Engineer: The target is a bacterial HEPN domain-containing protein: MDIQKVKNYWLEEAEDDLRVMYHLFESRDYSYALFFGHLTAEKILKALYVVRNKEHAPYSHNLERVAVLSGIELTDDMSSQLEKISRYNIESRYPDDMREFRKLCTEEFTQNEISQIEEIFKWVRSMLI

The starting binder is a 124-residue nanobody: QVQLVESGGGSVQAGGSLRLSCAASGSISSFKSMAWFRQAPGKGREGVAVIIAIVFYGDAVKGRFTISQDNAKNTLYLQMNSLKPEDTAMYYCAAILSRRYPGYRMKPEEFDYWGQGTQVTVSS

Backbone model:
């Protein structure tokens, strides 16, 4: 397995999803922006996993688990942030839950959540080198 | 209150390189994003590169230009390689303080602060 090639796959996928997140925010599609934000966080953590464990990333959607398996020692604050971001996975939501989630996603709420996702992305990216 | 001052412009032969600098009077880490724009005579301001969490480039400069920042020196940079005559323009540093717009499409109206510009001239 070419570790750098697999790591770059996940990193490039994370960057692409971050671009989509920005497009959706500008279009006022806030809940979908956060969905892509969570995909960004998942994929950058998988890039770290590959570098640290020298094997393919697990098929896990649990951000905390992937972070721990990648050798990150999570503070309670970081663990709470990753757990919250994992909940932006809209693929598992029922229609009523999705409507309530959309109401929660105001511009201001979404801006704050995007800022947290950006910080996580930059933080994990700094560990890839 | 924030001032942005560009430097490093000048004249260079096609194929050459230049490095532009933008010094800020305040901490650049407080900006949502920073960018380089350019304006050729008779044209509007065109986005060159923007740095947010990731970097975006205009199609005309992708692969040749590199945007970067040094938070300790409060300076934004633009490394310009493989310069072409069509790169001739006034180059501007710009920043967004507000969290409202990330600036990734490099629309000039979204940027709050602007420098005075530095001229880049590329001869054939």
């Amino acid at each position: 397995m070419d570790i750098q090639k697999v790591k770059n796959y996940w990193l490039e996928e994370a960057e692409d999803d971050l671009r989509v997140m920005y497009h959706l925010f500008e279009s006022r599609d806030y809940s979908y922006a956060l969905f892509f934000g969570h995909l960004t966080a998942e994929k950058i953590l998988k890039a770290l996993y590959v570098v640290r464990n020298k094997e393919h990333a697990p098929y896990s959607h649990n951000l905390e688990r992937v972070a721990v398996l990648s050798g990150i020692e999570l503070t309670d604050d970081m663990s709470s942030q990753l757990e919250k971001i994992s909940r932006y996975n809209i693929e598992s939501r029922y229609p009523d839950d999705m409507r309530e989630f959309r109401k929660l996603c105001t511009e201001e709420f979404t801006q704050n959540e995007i800022s947290q996702i950006e910080e996580i992305f930059k933080w994990v990216r700094s560990m890839l080198i | 209150q924030v001032q942005l001052v560009e430097s490093g412009g000048g004249s260079v032969q096609a194929g050459g390189s230049l490095r532009l600098s933008c010094a800020a009077s305040g901490s650049i880490s407080s900006f949502k994003s920073m960018a380089w724009f350019r304006q050729a005579p008779g044209k509007g301001r065109e986005g060159v590169a923007v740095i947010i969490a990731i970097v975006f480039y205009g199609d005309a400069v992708k692969g040749r230009f590199t945007i970067s920042q040094d938070n300790a020196k409060n300076t934004l940079y633009l490394q310009m390689n493989s310069l072409k005559p069509e790169d001739t323009a006034m180059y501007y540093c710009a920043a967004i303080l507000s969290r409202r717009y990330p600036g990734y499409r490099m629309k000039p109206e979204e940027f709050d602060y602007w420098g005075q510009g530095t001229q880049v001239t590329v001869s054939s």

Where do they meet?

Analyst: On a largely helical surface. The binder's CDR2 lies against target Glu15, Leu18, Arg19, Tyr22, Glu118, Phe121 and Arg125, while CDR3 reaches Tyr22, His23, Glu26 and Gln111. In CDR1, Lys32 forms a salt bridge with target Glu118. Numbering is sequential along each chain, not an antibody scheme. All structures and binding effects here are inferred by computation rather than measured.

Engineer: Binder Tyr104, in CDR3, rests against target Tyr22, His23 and Glu26 and hydrogen-bonds to His23. True or false: the Y104Q design and our incumbent, the starting nanobody, bind about equally?

Analyst: False; it is predicted to bind worse, and no reliable pose emerges. Glutamine can hydrogen-bond, but probably cannot replace the ring's broad packing surface.

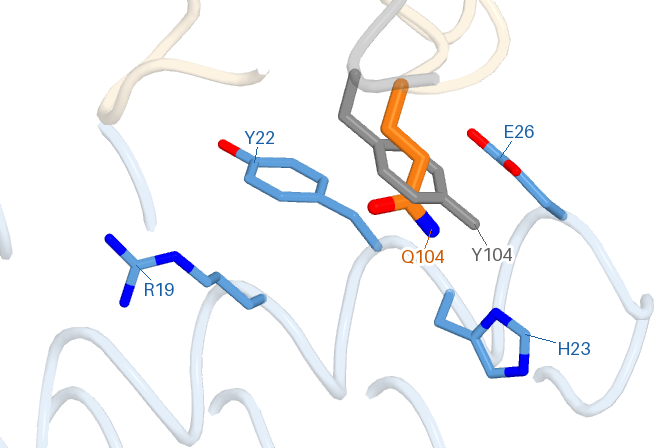
Y104Q is shown with the old side chain gray, the new one orange, and target Arg19, Tyr22, His23 and Glu26 blue. Here and below, any dashes link polar atoms that lie close in one sampled model; only those that persist from model to model count as bonds in the text.

Engineer: In CDR2, Ile54 contacts target Glu15, Leu18, Arg19 and Phe121, and Phe56 contacts Arg19 and Tyr22. CDR3's Arg105 grazes target His23. Is binding preserved with I54L, F56Y and R105K?

Analyst: No, predicted binding is reduced. Each mutation is conservative, but the binder's placement becomes uncertain, so contacts cannot identify the cause.

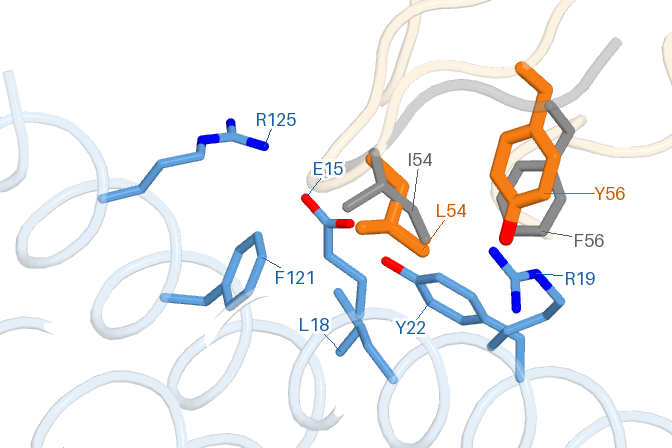
I54L and F56Y appear beside target Glu15, Leu18, Arg19, Tyr22, Phe121 and Arg125.

Engineer: Binder Ala53 touches target Glu118 and makes a backbone hydrogen bond to Arg125. In CDR3, Arg99 makes one to target Gln111, and Pro102 leans on target Tyr22. Do A53T, R99T and P102G sacrifice binding strength?

Analyst: Yes, computed strength falls. Thr53 keeps its backbone bond and shifts to target Leu18 and Phe121, and binder Tyr101 gains target Tyr22 and Phe25. However, Thr99 and Gly102 make no lasting contact. Those losses, with glycine's flexibility, may outweigh the gains.

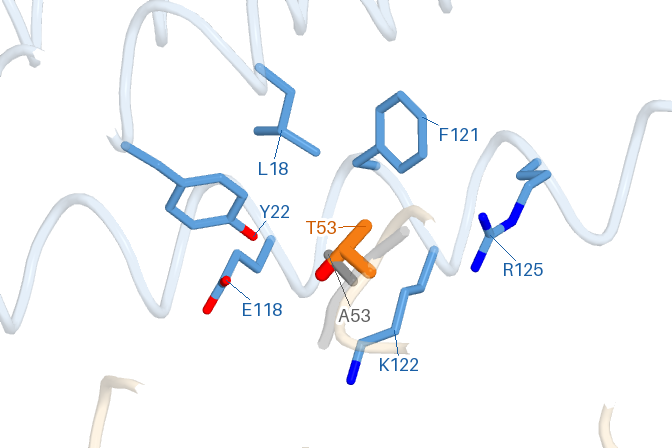
A53T is drawn with target Leu18, Glu118, Phe121 and Arg125.

Engineer: If we introduce I54L alone, where the binder's isoleucine meets target Glu15, Leu18, Arg19 and Phe121, should we expect improvement?

Analyst: No, expect no meaningful change, so the incumbent stays. Leucine, similarly sized and nonpolar, touches the same residues. The earlier decline involving I54L therefore probably arises from its companion mutations or their combination.

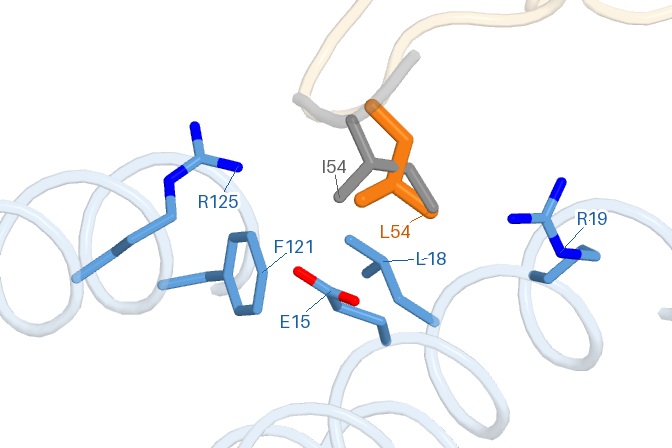
I54L sits among target Glu15, Leu18, Arg19, Phe121 and Arg125.

Engineer: Binder Ile54 occupies that same patch, while Tyr101 only brushes target Glu26 and Gln111, and Arg105 brushes His23. After I54P, Y101W and R105G, how well does the nanobody bind?

Analyst: Probably far less well, with no dependable pose predicted. Proline could distort CDR2, and tryptophan or glycine could reshape CDR3, but their effects cannot be separated.

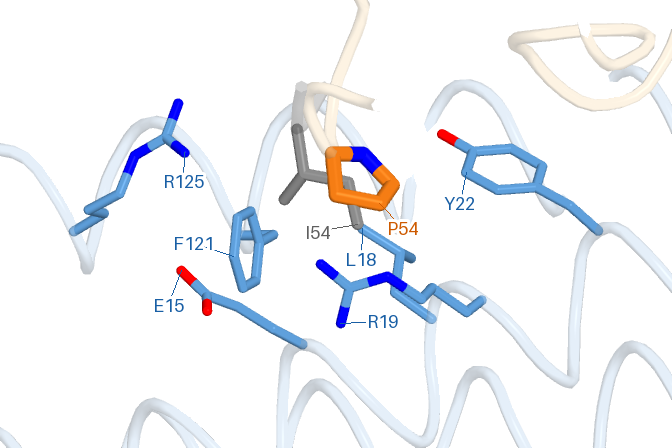
I54P is laid onto the incumbent's pose near target Glu15, Leu18, Arg19 and Phe121.

Engineer: Back to binder Tyr104, against target Tyr22, His23 and Glu26. Does Y104R give better affinity than the incumbent has?

Analyst: No, predicted affinity is much poorer, and the pose is unresolved. Arginine might seem a partner for Glu26, but this result and Y104Q together suggest that the spot prefers tyrosine's flat ring to a flexible polar chain.

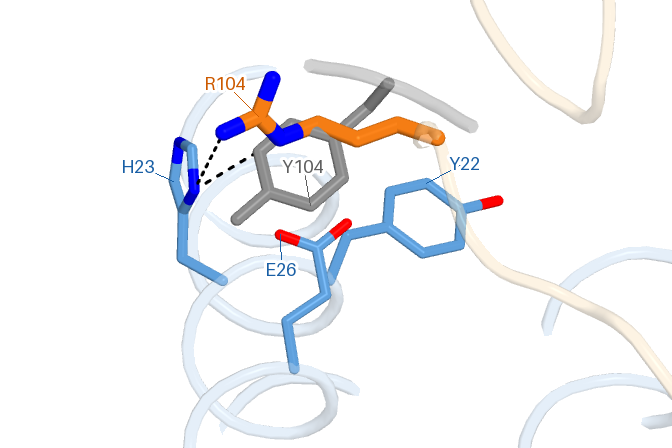
Y104R appears with target Tyr22, His23 and Glu26.

Engineer: Glu110 in CDR3 sits near target Glu26, both negatively charged. My claim is that the E110R design and the incumbent bind about equally. True or false?

Analyst: True, as modelled, and the mutation is not kept. Arg110 forms a salt bridge with Glu26, binder Tyr101 gains target Tyr22 and Phe25, and binder Pro102 loses Tyr22. The changes may cancel, or the bridge may scarcely repay the cost of shedding water.

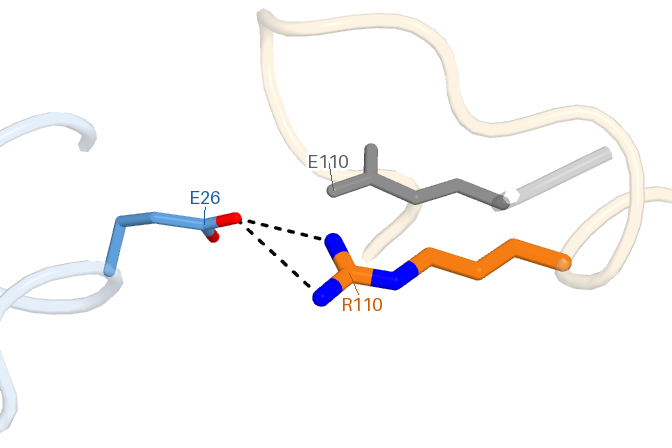
E110R is shown beside target Glu26.

Engineer: Binder Ala53 meets target Glu118 and Arg125, Phe56 covers Arg19 and Tyr22, and Arg100 has a backbone hydrogen bond to Gln111. Is binding preserved with A53N, F56V and R100S?

Analyst: No, it is predicted to drop sharply. No trustworthy pose shows why. Valine offers less surface than phenylalanine and asparagine needs more room than alanine, but no single mutation can be blamed.

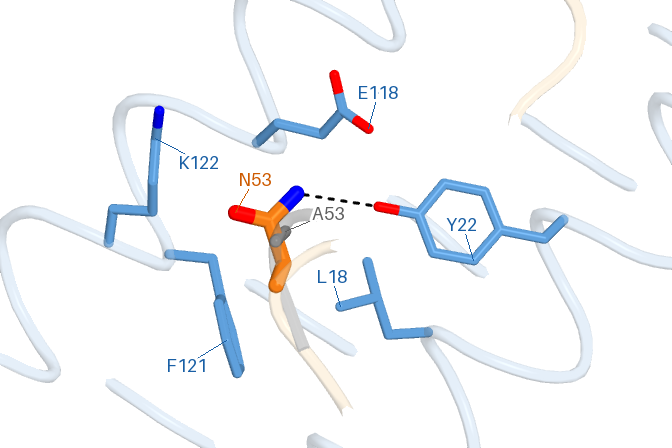
A53N is drawn among target Leu18, Tyr22, Glu118, Phe121 and Lys122.

Engineer: In CDR2, Ile52 rests on target Tyr22, next to Ala53 with its Glu118 and Arg125 contacts. Binder Arg105 skims target His23. Do I52R, A53R and R105N cost binding strength?

Analyst: Yes, modelled strength declines, and the binder has no clear placement. Adjacent arginines may crowd a spot that holds smaller nonpolar residues, despite nearby target acids, though R105N could also contribute.

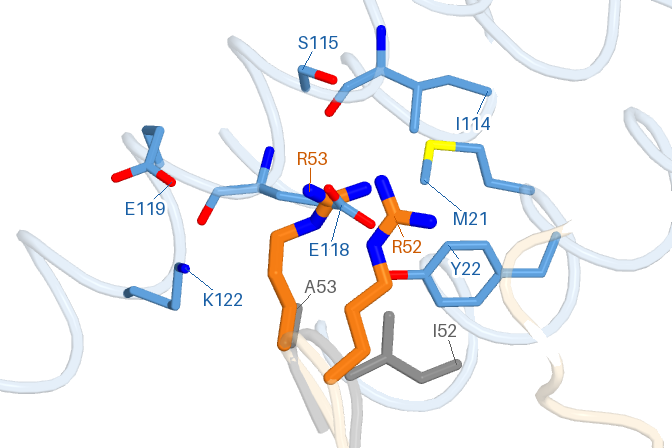
I52R and A53R are overlaid on the incumbent's pose near target Tyr22, Ile114, Glu118 and Glu119.

Engineer: If we introduce I54T, replacing the isoleucine that lies against target Glu15, Leu18, Arg19 and Phe121, should the binder improve?

Analyst: Yes, improvement is expected, and this becomes the incumbent. Thr54 still packs against Glu15, Leu18 and Phe121, and now hydrogen-bonds to Glu15. Binder Arg99 gains packing with target Gln111 and a hydrogen bond to Ser115, and Tyr104 reaches target Arg19, although Ala53 loses its bond to Arg125. Threonine probably suits this mixed patch because it branches like isoleucine, offering a methyl to the nonpolar side and a hydroxyl to the acid.

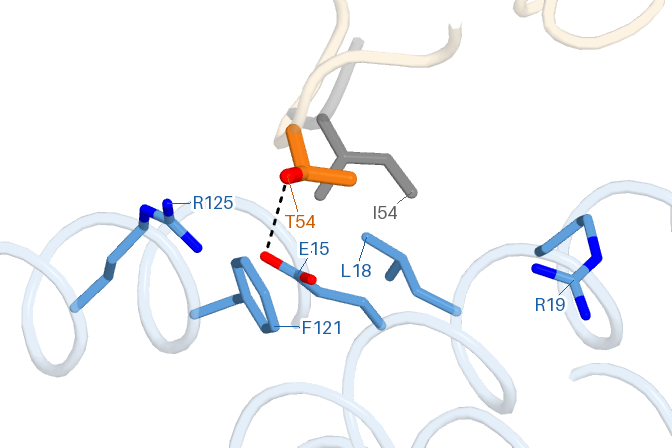
I54T appears amid target Glu15, Leu18, Arg19, Phe121 and Arg125.

Engineer: In this incumbent, Thr54 bonds to target Glu15, Arg100 pairs with target Glu107 near the like-charged Arg28, and Tyr104 bonds to target His23. After T54D, R100Y and Y104F, how well does it bind?

Analyst: Probably much less well; the prediction finds no convincing pose. Aspartate would put negative charge beside Glu15, while the other mutations remove a salt-bridging charge and a hydroxyl. Any of these could matter.

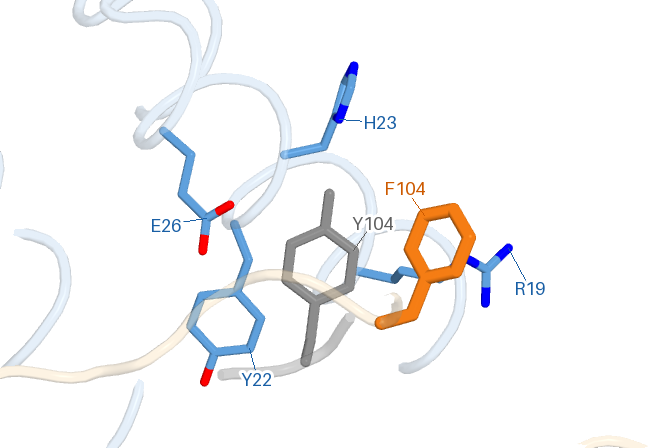
Y104F is laid onto the incumbent's pose beside target Arg19, Tyr22, His23 and Glu26.

Engineer: Gly58 in CDR2 has no persistent target contact. Does G58A give better affinity than the incumbent has?

Analyst: No, computed affinity is about equal, so glycine stays. Ala58 makes no stable contact either, and binder Thr54 loses its packing against target Glu15. An extra methyl away from the interface seems tolerated.

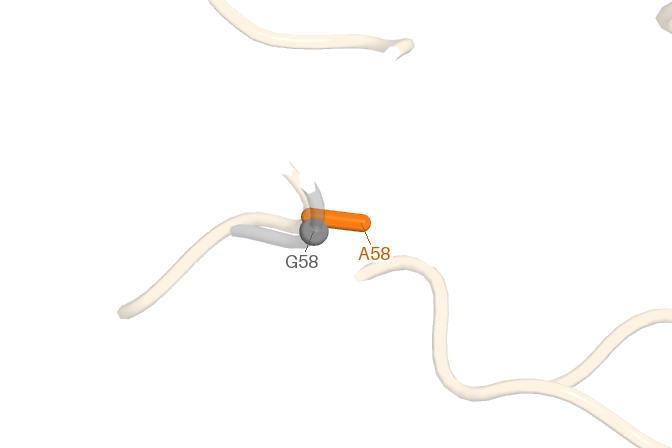
G58A is shown with no target residue close enough to draw.

Engineer: Binder Thr54 contacts target Glu15, Leu18 and Phe121, Tyr104 spans Arg19, Tyr22, His23 and Glu26, and Arg105 now forms a salt bridge with Glu26. True or false: a design with T54N, Y104A and R105T binds about as well as the incumbent?

Analyst: False; it is predicted to bind far worse, without a settled pose. Losing the ring fits the earlier declines at position 104, but the other mutations may share responsibility.

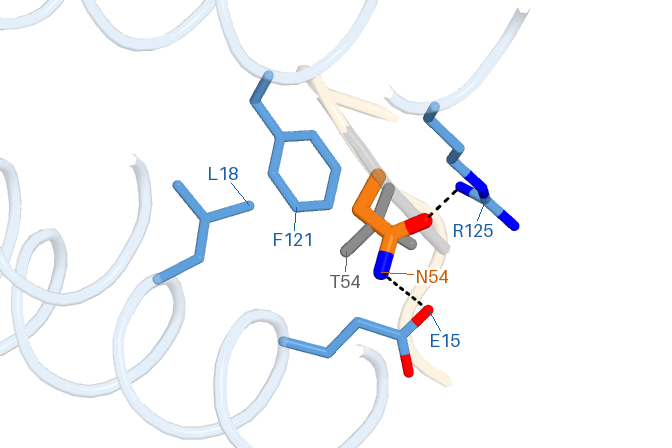
T54N is drawn with target Glu15, Leu18, Phe121 and Arg125.

Engineer: Is binding preserved with T54H alone, replacing the threonine that bonds to target Glu15 and touches Leu18 and Phe121?

Analyst: No, predicted binding is greatly reduced, and the new contacts are uncertain. Since isoleucine, leucine and threonine are all accommodated, histidine's rigid polar ring probably fits this space poorly, even though it can hydrogen-bond.

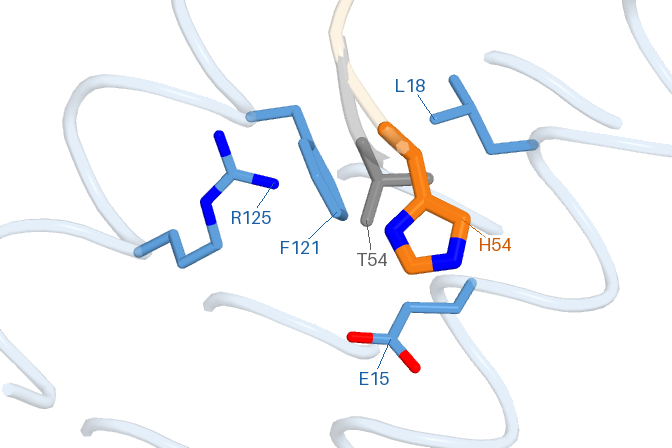
T54H sits beside target Glu15, Leu18, Phe121 and Arg125.

Engineer: Binder Arg105 has that salt bridge to target Glu26. Does R105Y sacrifice binding strength?

Analyst: Yes, a large loss is predicted, with no reliable placement. Removing positive charge near Glu26 may be responsible, or a bulky ring may disturb the loop beside binder Tyr104.

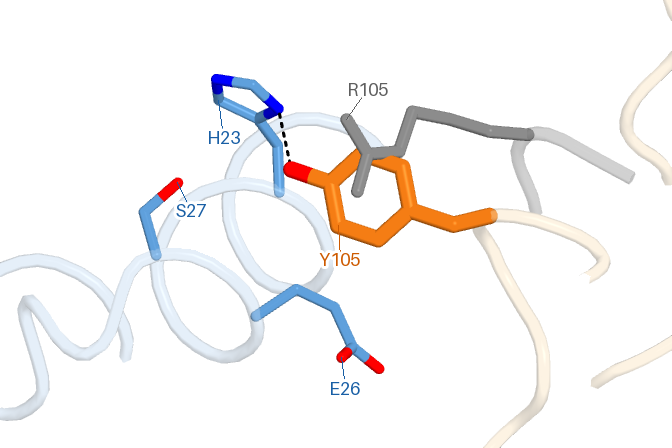
R105Y appears with target His23, Glu26 and Ser27.

Engineer: In CDR3, Ser98 has no lasting target contact, Pro102 lies against target Tyr22 and Glu26, and Arg105 pairs with Glu26. With S98T, P102T and R105K, should we expect improvement?

Analyst: Yes, a large improvement is expected, and all three carry forward. Thr102 keeps proline's packing partners and adds backbone and side-chain hydrogen bonds to Glu26. Thr98 still lacks stable contact, Lys105 only grazes His23 and Glu26, and binder Arg99 loses its bond to target Ser115. Threonine supplies a backbone NH and a hydroxyl that proline lacks, a plausible explanation, although no design isolates P102T. The salt bridge at 105 appears dispensable in this combination.

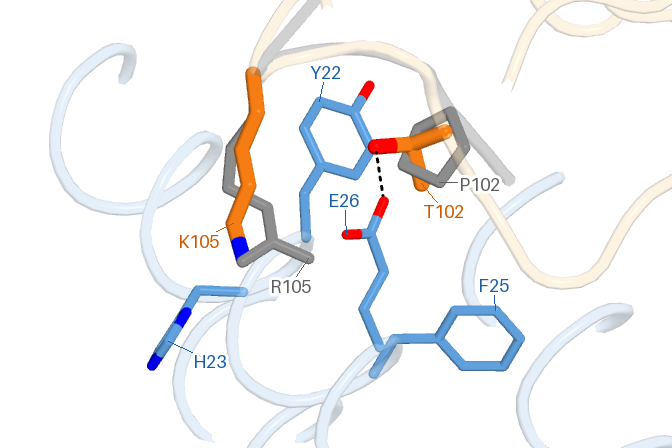
P102T and R105K are shown with target Tyr22, His23, Phe25 and Glu26.

Engineer: Binder Tyr101 now just brushes target Glu26. After Y101L, how well does the nanobody bind?

Analyst: Less well than the incumbent, by prediction. Leu101 settles against Glu26, while binder Thr102 loses its packing there. Tyrosine may help shape the loop, so a residue with little direct contact can still matter.

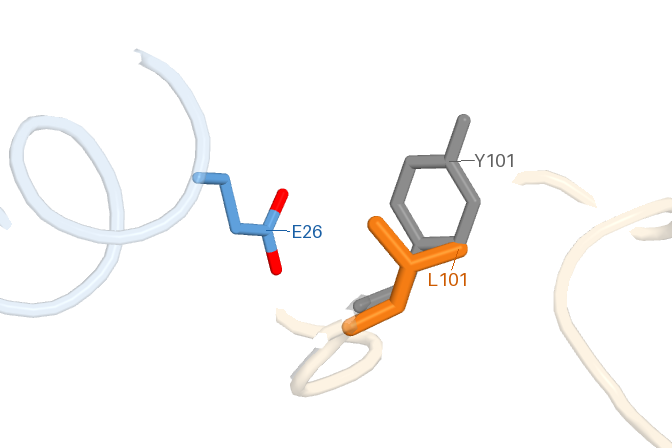
Y101L is drawn next to target Glu26.

Engineer: Which design is best overall?

Analyst: The one carrying I54T, S98T, P102T and R105K, predicted to bind far better than the start, with a confidently modelled interface: QVQLVESGGGSVQAGGSLRLSCAASGSISSFKSMAWFRQAPGKGREGVAVIIATVFYGDAVKGRFTISQDNAKNTLYLQMNSLKPEDTAMYYCAAILTRRYTGYKMKPEEFDYWGQGTQVTVSS

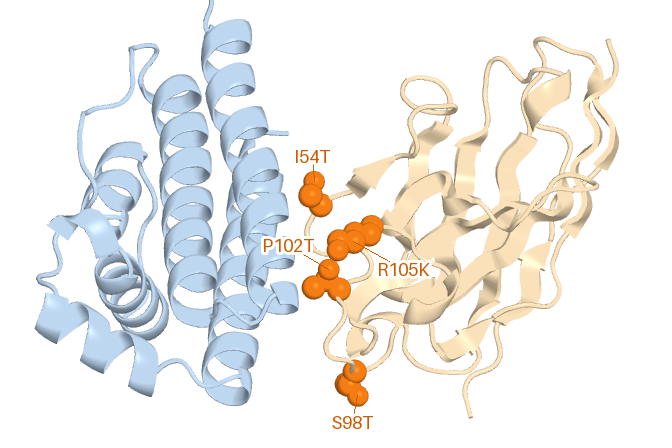
The whole final complex shows the target pale blue, the binder pale orange, and side chains that differ from the start as orange spheres.

Engineer: What does this target want from a binder?

Analyst: The predictions favor packing around target Tyr22, with hydrogen bonds to the glutamates on either side. In CDR2, that means nonpolar Ile52 and aromatic Phe56 against Tyr22, a small Ala53, and Thr54, which touches target Leu18 and Phe121 and, in the final model, bonds to Glu15 and Arg125. CDR1's Lys32 supplies a positive partner for target Glu118, though no mutation tests it.

In CDR3, they favor Tyr104 spanning target Arg19, Tyr22, His23 and Glu26, Tyr101 left in place, and Thr102 donating hydrogen bonds to Glu26, accompanied by Thr98 and Lys105. They disfavor glutamine or arginine at binder position 104, histidine at 54, tyrosine at 105 and leucine at 101. Charge pairing alone, as at 110, brings no predicted gain; the favored designs add hydrogen bonds while keeping most of their packing.